Engineer: The target is the receiver domain of a putative signal transduction response regulator from Nitrososphaeria: MRLDSVLSDQTKNTSSNNNQNRLMIVDDETDLLFVYKKALELTGMEIFTFDSPDLAFKEFIENSEKYSLLLTDMRMPSMNGYELINKVKAIRPEIKIILISAYNITQDEINRNLDPTSKIDGLICKPIGLERLREIINECLIMNN

The starting binder is an antibody Fv: VH: QVQLQESGAELVRPGASVKLSCKASGYNFTNSYTNWVKQRPGQGLEWIGNIYAKNGTTNYNQKFKDKATLTVDKSSNTAYIQLSSPTSEDSAVYYCTRGGSILQYWGQGTTLTVSA VL: DIQLTQSPALMSASPGEKVTMTCSASSSVNSIYWYQQKPRSSPKPWIYLTDYLGSGVPARFSGSGSGTSYSLTISSMEAEDAATYYCQQGDIYTSTFGGGTKLELK

Modelled complex:
């Protein structure tokens, strides 16, 4: 089990004061989670990382209102990224979703694996540069229409 | 902390339109769905519908489509349900909730009594 | 429209007994949610997505099922578990509840 505390000091003043900007990152590769967390600390968001999608979902049940965005890897043991997205969207359909994959995912694969009401806001194919990752996350959150 | 504070109990005559309110706090109301659920005395729960506060998009249970009108006031973080032409069948507790598939947070309920 | 049928409508159990109640769907659903309601209180989310316990829900509760057949189980009844339990399914477009199972302490 891996549990991260609030790492980033939220010094960036955003319009989301009543609904804290908190990012959930899920990937079974612990070293990669560390890299993502370091790279994203500069966004001013609270960054919570999980190497277990089951533990991530349990945290989400308890604190669903606090999360603005889920960043999940596609392949994980026990529960893949599609399954996690479907579960999270069942609780909060408005949450922003970024899916990370080792290959280009087709719309047909998405249609087969995601519930009709589960839309994703970004799809990233690995490898991704950390600066580009920050840009995509910021764009996703800014376009919170 | 998430809170949904509903308006107080109402007693109305048949046919007199009534509007119940639900004030939300502790979350991003504008970017959320607010649901309404009916529970008649001693009976189960019926989902009435929901409204997405940002743009006012509504989804209704077909049973309630001609009975209930859902609205929001984003500036006050308040959701409303208006019941047209109430009858004794509309006497119930009305809950507002925040949630998607699961209705995760619930108000305390408003008792509506439609008298003869 | 998907109809949910809960059985039994009413049941009793003594402290320590295993309790199982069911929720049947008229056609296949992806998941069921469970709510606990005590008198004069709002329903509380109890079990998410068939088998994930809600916050503060005792570990003696569990959920299971797939397709059209779902259940809620209490491994060992306690007095505080006496309540009405509702199953529910749906999404932002439509939602339906079962009729409820009232669980009384014997």
């Amino acid at each position: 089990m891996r549990l991260d505390s609030v790492l980033s000091d939220q010094t960036k003043n955003t319009s989301s004061n009543n609904n804290q900007n908190r990012l959930m990152i899920v990937d079974d590769e612990t070293d990669l989670l560390f890299v993502y967390k370091k790279a994203l600390e500069l966004t001013g968001m609270e960054i919570f990382t999980f190497d277990s999608p089951d533990l991530a979902f349990k945290e989400f049940i308890e604190n669903s209102e606090k999360y603005s965005l889920l960043l999940t890897d596609m392949r994980m043991p026990s529960m893949n990224g599609y399954e996690l997205i479907n579960k999270v969207k069942a609780i909060r359909p408005e949450i922003k979703i970024i899916l990370i994959s080792a290959y280009n995912i087709t719309q047909d694969e998405i249609n087969r694996n995601l519930d009709p009401t589960s839309k994703i806001d970004g799809l990233i194919c690995k490898p991704i540069g950390l600066e580009r990752l920050r840009e995509i996350i910021n764009e996703c959150l800014i376009m919170n229409n | 902390q998430v809170q949904l504070q509903e308006s107080g109990a109402e007693l109305v005559r048949p046919g007199a339109s009534v509007k119940l309110s639900c004030k939300a706090s502790g979350y991003n109301f504008t970017n959320s769905y607010t649901n309404w659920v009916k529970q008649r005395p001693g009976q189960g729960l019926e989902w009435i519908g929901n409204i997405y506060a940002k743009n006012g998009t509504t989804n209704y249970n077909q049973k309630f489509k001609d009975k209930a009108t859902l609205t929001v006031d984003k500036s006050s973080n308040t959701a409303y349900i208006q019941l047209s032409s109430p009858t004794s069948e509309d006497s119930a507790v009305y809950y507002c909730t925040r949630g998607g598939s699961i209705l995760q947070y619930w108000g305390q309920g408003t008792t509506l009594t439609v008298s003869a | 429209d998907i109809q949910l049928t809960q059985s039994p409508a009413l049941m009793s159990a003594s402290p320590g007994e295993k309790v199982t109640m069911t929720c049947s769907a008229s056609s296949s659903v992806n998941s069921i949610y469970w709510y606990q309601q005590k008198p004069r209180s709002s329903p509380k989310p109890w079990i998410y997505l068939t088998d994930y316990l809600g916050s503060g829900v005792p570990a003696r509760f569990s959920g299971s099922g797939s397709g059209t057949s779902y259940s809620l189980t209490i491994s060992s009844m306690e007095a505080e578990d006496a309540a009405t339990y509702y199953c529910q399914q749906g999404d932002i477009y439509t939602s339906t509840f079962g009729g409820g199972t009232k669980l009384e302490l014997k």

Where does it sit?

Analyst: Every structure and binding effect here is computed, not measured. Numbering runs sequentially along each chain; binder residues carry VH or VL, and unprefixed residues are the target's. The modelled site covers two helical stretches, D54 to E65 and K87 to I91, plus loop residues including P93, E94, T117 and N144. CDR-H3 makes backbone hydrogen bonds with A90 and I91, VH R98 pairs with E65 and E94, and VL Y48, VL L49 and VL Y52 cover a hydrophobic patch around F57 and I61.

Engineer: VH Y52 grazes E94, and VL I92 rests on P93. How would you describe the impact of VH Y52→W with VL I92→H?

Analyst: Strongly negative, by prediction. The variant has no reliable placement on the target, so there are no contacts to interpret. The larger ring or a more polar neighbour for P93 could be responsible. The starting design stays the parent.

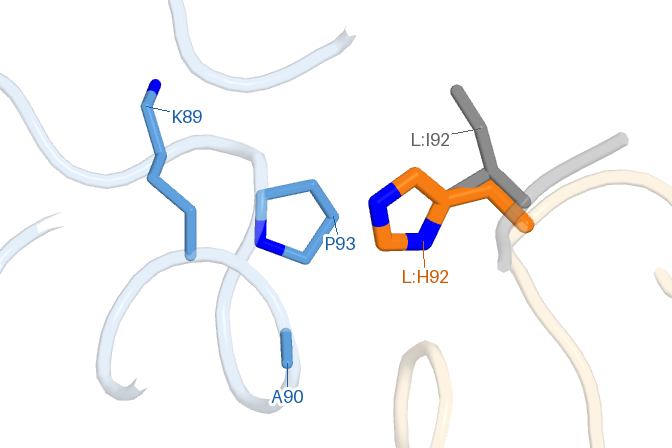
VL I92→H near target K89, A90 and P93, with the old side chain gray, the new one orange and target residues blue. These views use one predicted model apiece and draw its polar contacts as dashes; the description keeps to bonds found in a majority of the models.

Engineer: VH N31 lies against E94, while VH R98 forms salt bridges with E65 and E94 and touches R92. Would VH N31→S with VH R98→Q bind less well than the parent?

Analyst: Yes, it is predicted to bind far less well, with no trustworthy complex. Neutral glutamine cannot keep those salt bridges, a likely cause, though this pair does not separate the swaps.

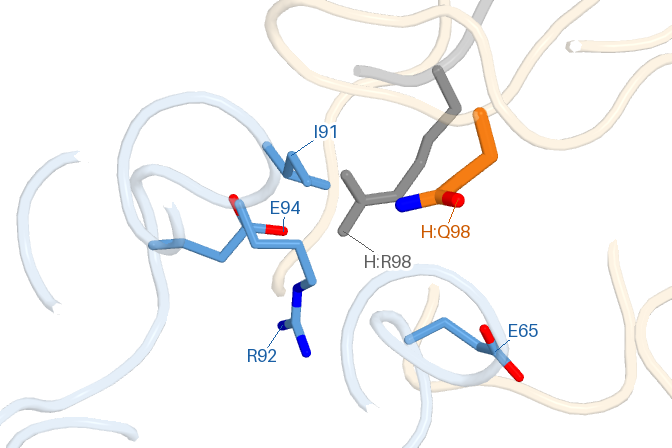
VH R98→Q among target E65, I91, R92 and E94.

Engineer: VH S32 brushes E94. VH S101 sits against A90, hydrogen bonding through both backbone and side chain. Would VH S32→G with VH S101→G disrupt binding?

Analyst: No, it enhances predicted binding and becomes the parent. VH G32 still brushes E94, VH G101 keeps only the backbone bond, and VH R98 no longer presses on R92. Fewer contacts do not readily explain a gain; perhaps glycine lets the loops settle with less strain.

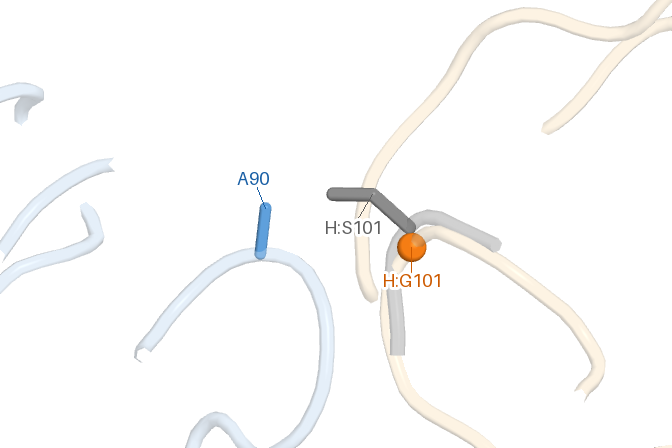
VH S101→G beside target A90.

Engineer: In this parent VH K54 just reaches N144, and VH I102 leans on I91. What is the impact of VH K54→R with VH I102→M?

Analyst: Positive, the prediction says, and both carry forward. VH R54 lies against N144 and hydrogen bonds to it, while VH M102 trades the I91 contact for a backbone bond with A90. Arginine's reach or methionine's flexibility may help.

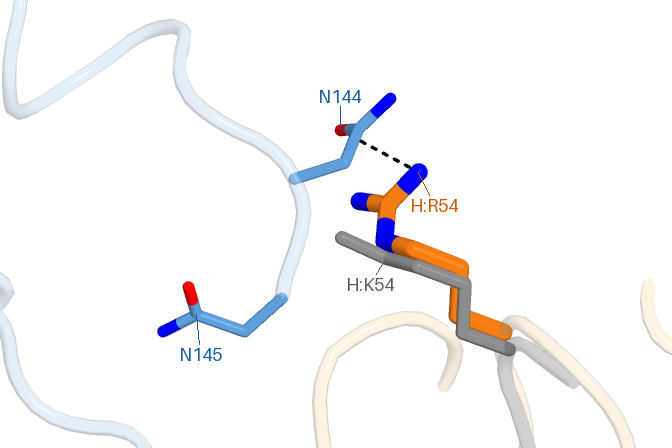
VH K54→R near target N144 and N145.

Engineer: VH Y27 rests on E65, and VH R54 holds N144. Would VH Y27→K with VH R54→S bind less well?

Analyst: Yes, predicted binding is weaker, so the parent stays. VH K27 only skims Q20 and E65, and VH S54 has no lasting contact. The VH R98 salt bridge to E94 and the VL Y52 hydrogen bond to D54 also go. Lysine seems a poor substitute for a flat ring, even beside an acid, and serine is probably too short.

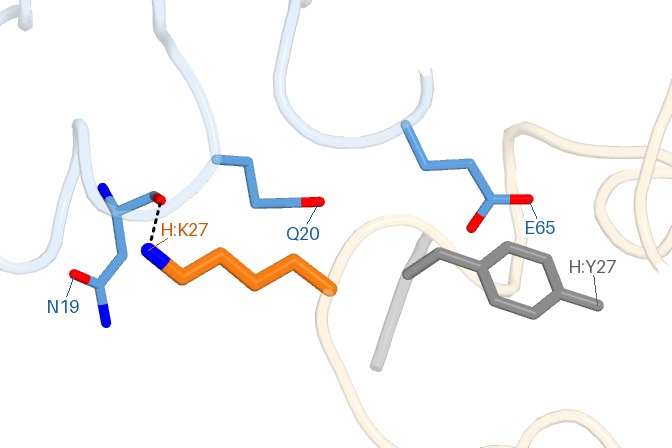
VH Y27→K near target N19, Q20 and E65.

Engineer: VL L49, in CDR-L2, nestles against F57 and K87. Would VL L49→I disrupt binding?

Analyst: No, computed binding improves, making this the parent. VL I49 keeps both partners, and VL N30 gains a hydrogen bond to D115. This lone swap earns the credit; branching nearer the backbone may seat VL better.

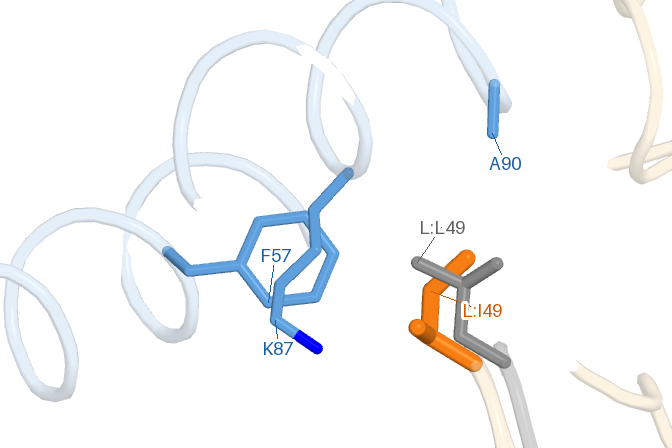
VL L49→I beside target F57, K87 and A90.

Engineer: VH Y33 covers P93 and bonds to E94 through its backbone, while VH R54 touches N144. How would you describe VH Y33→L with VH R54→K?

Analyst: Negative for predicted binding, so neither is kept. VH L33 retains the backbone bond but loses P93, and VH K54 only grazes N144 and N145. A hydrogen bond from VL S55 to E62 also disappears. Aromatic rings stack well on proline, which may be part of what is lost.

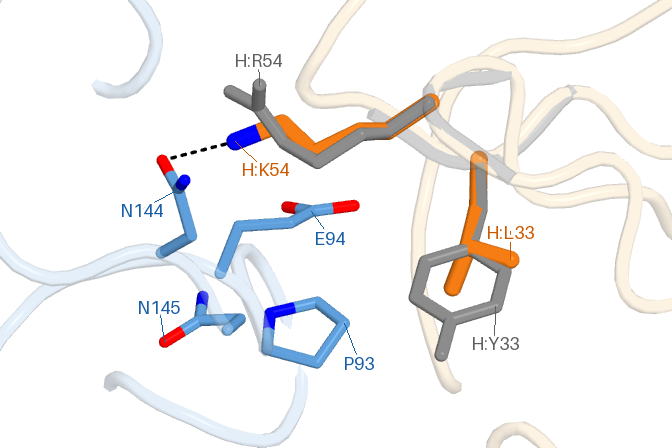
VH Y33→L and VH R54→K with target P93, E94, N144 and N145.

Engineer: VL I49 contacts F57 and K87, and VL Y93 in CDR-L3 lies on T117. Would VL I49→V with VL Y93→R bind less well than the parent?

Analyst: No, it is expected to bind better, and it becomes the parent. Both positions keep their partners, and VL Y33 now meets A90. Valine preserves isoleucine's early branch with less bulk, possibly allowing a closer approach, but the arginine could equally contribute.

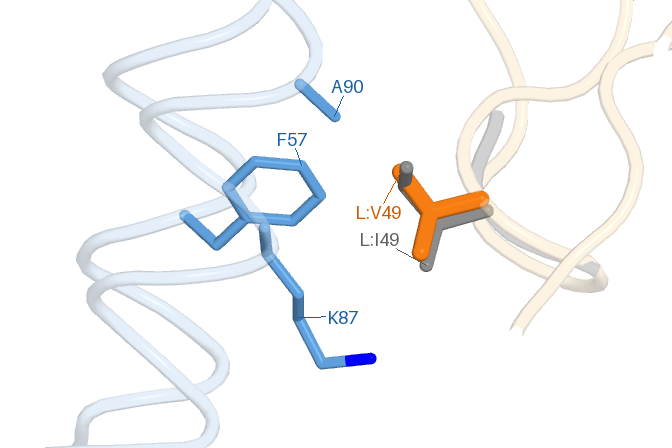
VL I49→V beside target F57, K87 and A90.

Engineer: In CDR-H1, VH N31 rests on E94 and VH Y33 on P93. Would VH N31→V with VH Y33→V disrupt binding?

Analyst: Yes, modelled binding weakens, and the parent stays. Each valine hardly reaches its partner, and VH R54 loses its hold on N144. Valine probably offers too little surface for the proline and no polar match for the glutamate.

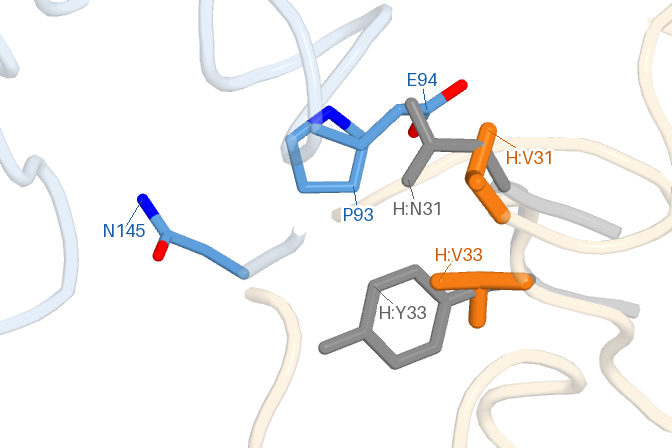
VH N31→V and VH Y33→V near target P93, E94 and N145.

Engineer: VH R54 lies against N144, and VH G101 has its backbone bond with A90. What impact do VH R54→N and VH G101→Y have together?

Analyst: A negative one, as predicted binding falls and both are dropped. VH Y101 keeps the bond, presses on A90 and hydrogen bonds to T117. However, VH N54 makes no stable contact, and VL D91 comes off T117. The new contacts apparently fail to repay those lost.

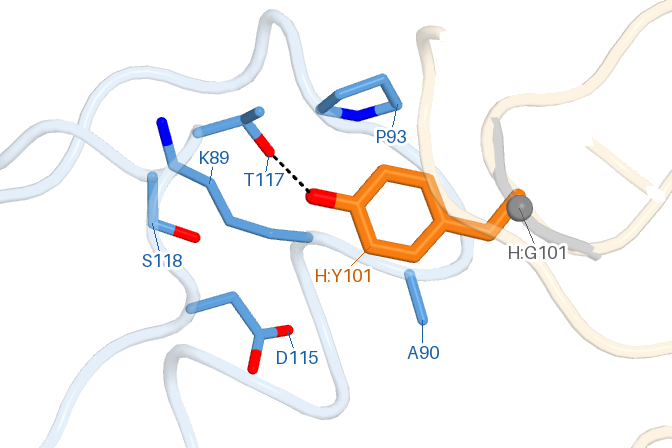
VH G101→Y with target residues including A90, P93, D115 and T117.

Engineer: VH R98 bridges E65 and E94 but also sits near the positive R92. Would VH R98→L alone bind less well?

Analyst: Yes, far less well in the prediction. VH L98 has no persistent contact, VH N31 loses E94 and VL D91 loses T117, although VH Y105 gains a hydrogen bond to E65. The salt bridges seem worth much more than any relief from repulsion.

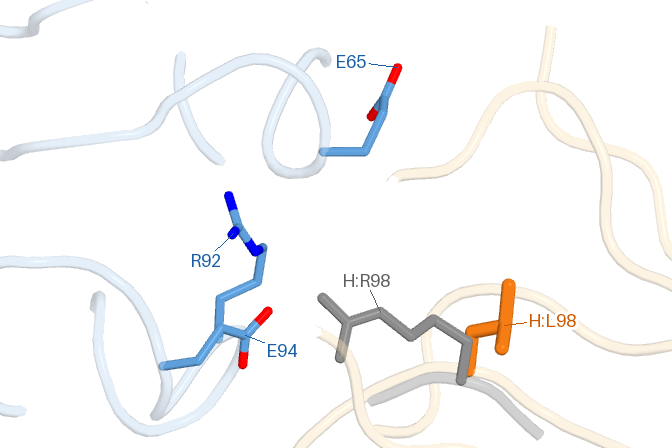
VH R98→L among target E65, R92 and E94.

Engineer: VL I32, in CDR-L1, has no regular contact with the target. Would VL I32→M disrupt binding?

Analyst: No, predicted binding looks undisturbed. Methionine does not engage the target either, which probably explains the tolerance. The parent keeps isoleucine.

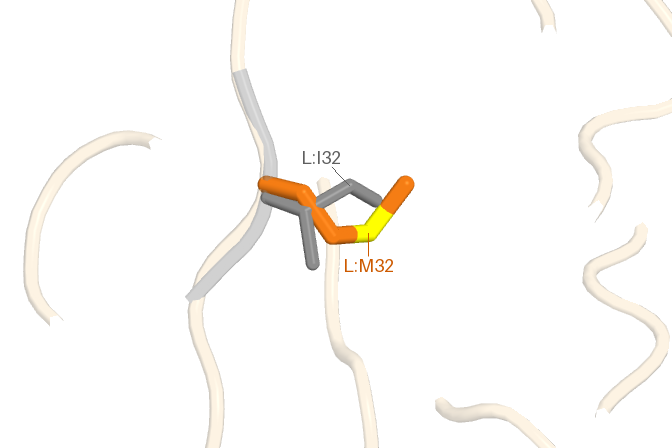
VL I32→M, with no target residue close enough to draw.

Engineer: Back at VH R98, with its salt bridges to E65 and E94, how would you describe VH R98→V?

Analyst: Strongly negative for computed binding, and no dependable bound arrangement emerges. Like glutamine and leucine, valine lacks the charge and reach that this position appears to need.

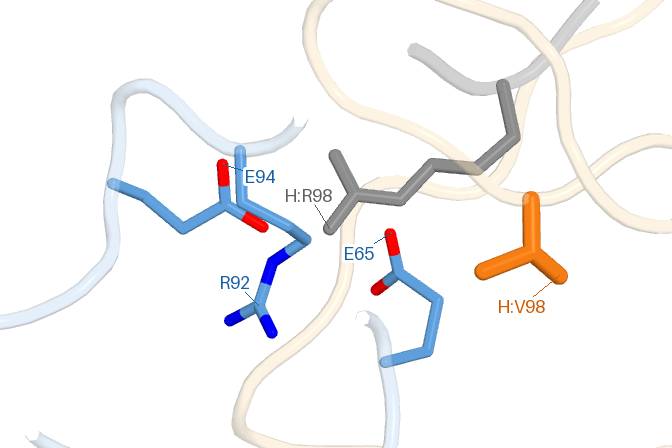
VH R98→V among target E65, R92 and E94.

Engineer: VH Y27 lies on E65. VL Y52 hydrogen bonds to D54 and spreads over D54, F57, K58, I61 and K87. Would VH Y27→Q with VL Y52→F bind less well?

Analyst: Yes, it is expected to bind far less well. VH Q27 shifts to K66, while VL F52 keeps F57, K58 and I61 but loses D54 and K87. VH N31 exchanges E94 for a backbone hydrogen bond to R92, and VH R54 slips from N144. The missing hydroxyl accounts for the lost D54 bond, but either swap could drive the decline.

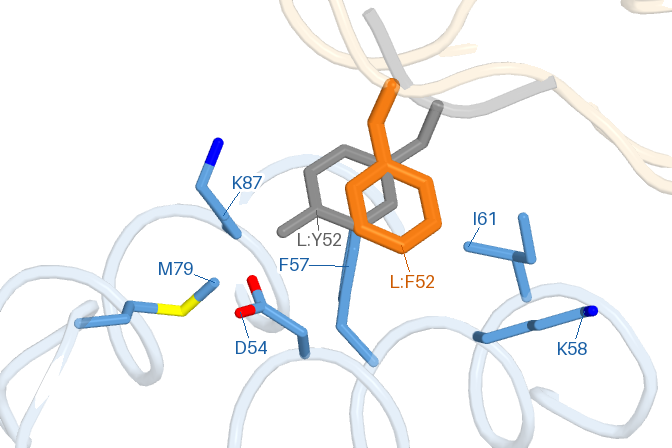
VL Y52→F with target D54, F57, K58, I61, M79 and K87.

Engineer: VH G99 lightly touches I91, and VL N30 hydrogen bonds to D115. Would VH G99→D with VL N30→L disrupt binding?

Analyst: Yes, predicted binding is severely disrupted. VH D99 presses on I91 and R92, and VH G100 loses its backbone bond with I91. VL L30 touches D115 without a hydrogen bond, VL Y52 eases off D54, and VL R93 leaves T117. Aspartate may crowd CDR-H3, while leucine is a poor partner for an acid.

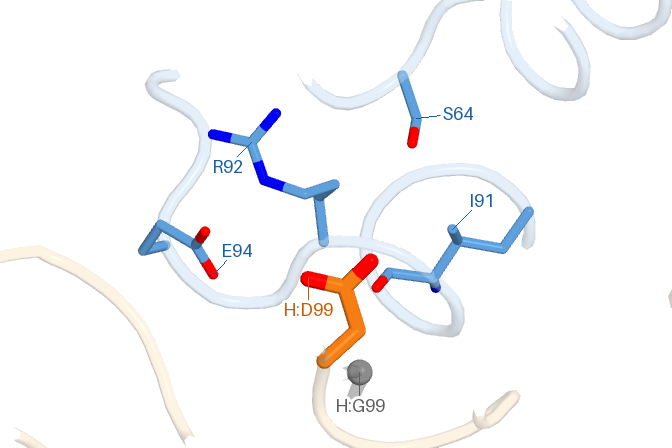
VH G99→D near target S64, I91, R92 and E94.

Engineer: Which design comes out best overall?

Analyst: The one carrying VH S32→G, VH K54→R, VH S101→G, VH I102→M, VL L49→V and VL Y93→R. It is predicted to bind far better than the start, with a confidently modelled interface: VH: QVQLQESGAELVRPGASVKLSCKASGYNFTNGYTNWVKQRPGQGLEWIGNIYARNGTTNYNQKFKDKATLTVDKSSNTAYIQLSSPTSEDSAVYYCTRGGGMLQYWGQGTTLTVSA VL: DIQLTQSPALMSASPGEKVTMTCSASSSVNSIYWYQQKPRSSPKPWIYVTDYLGSGVPARFSGSGSGTSYSLTISSMEAEDAATYYCQQGDIRTSTFGGGTKLELK

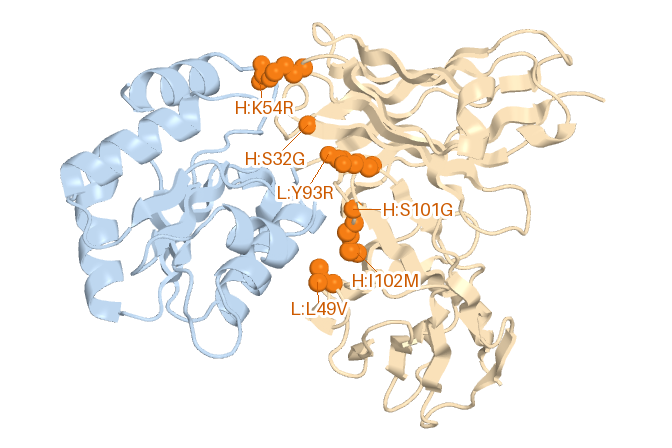
The whole final complex, with the target pale blue, the binder pale orange and side chains that differ from the start as orange spheres.

Engineer: So what does this target want from a binder?

Analyst: The predictions most clearly favor arginine at VH 98, spanning E65 and E94, and a hydrophobic side chain branched near the backbone at VL 49, against F57 and K87. Single swaps support both.

Paired swaps give more tentative guidance. They favor glycines at VH 99 and VH 101, where the CDR-H3 backbone meets A90 and I91, and tyrosines at VH 27 on E65, VH 33 on P93 and VL 52 between D54 and the hydrophobic patch. They also favor a long arginine at VH 54 for N144, and polar asparagines at VH 31 and VL 30 beside E94 and D115. Avoid neutralizing VH 98, adding bulk to the CDR-H3 glycines, shortening VH 54, or giving up those tyrosines.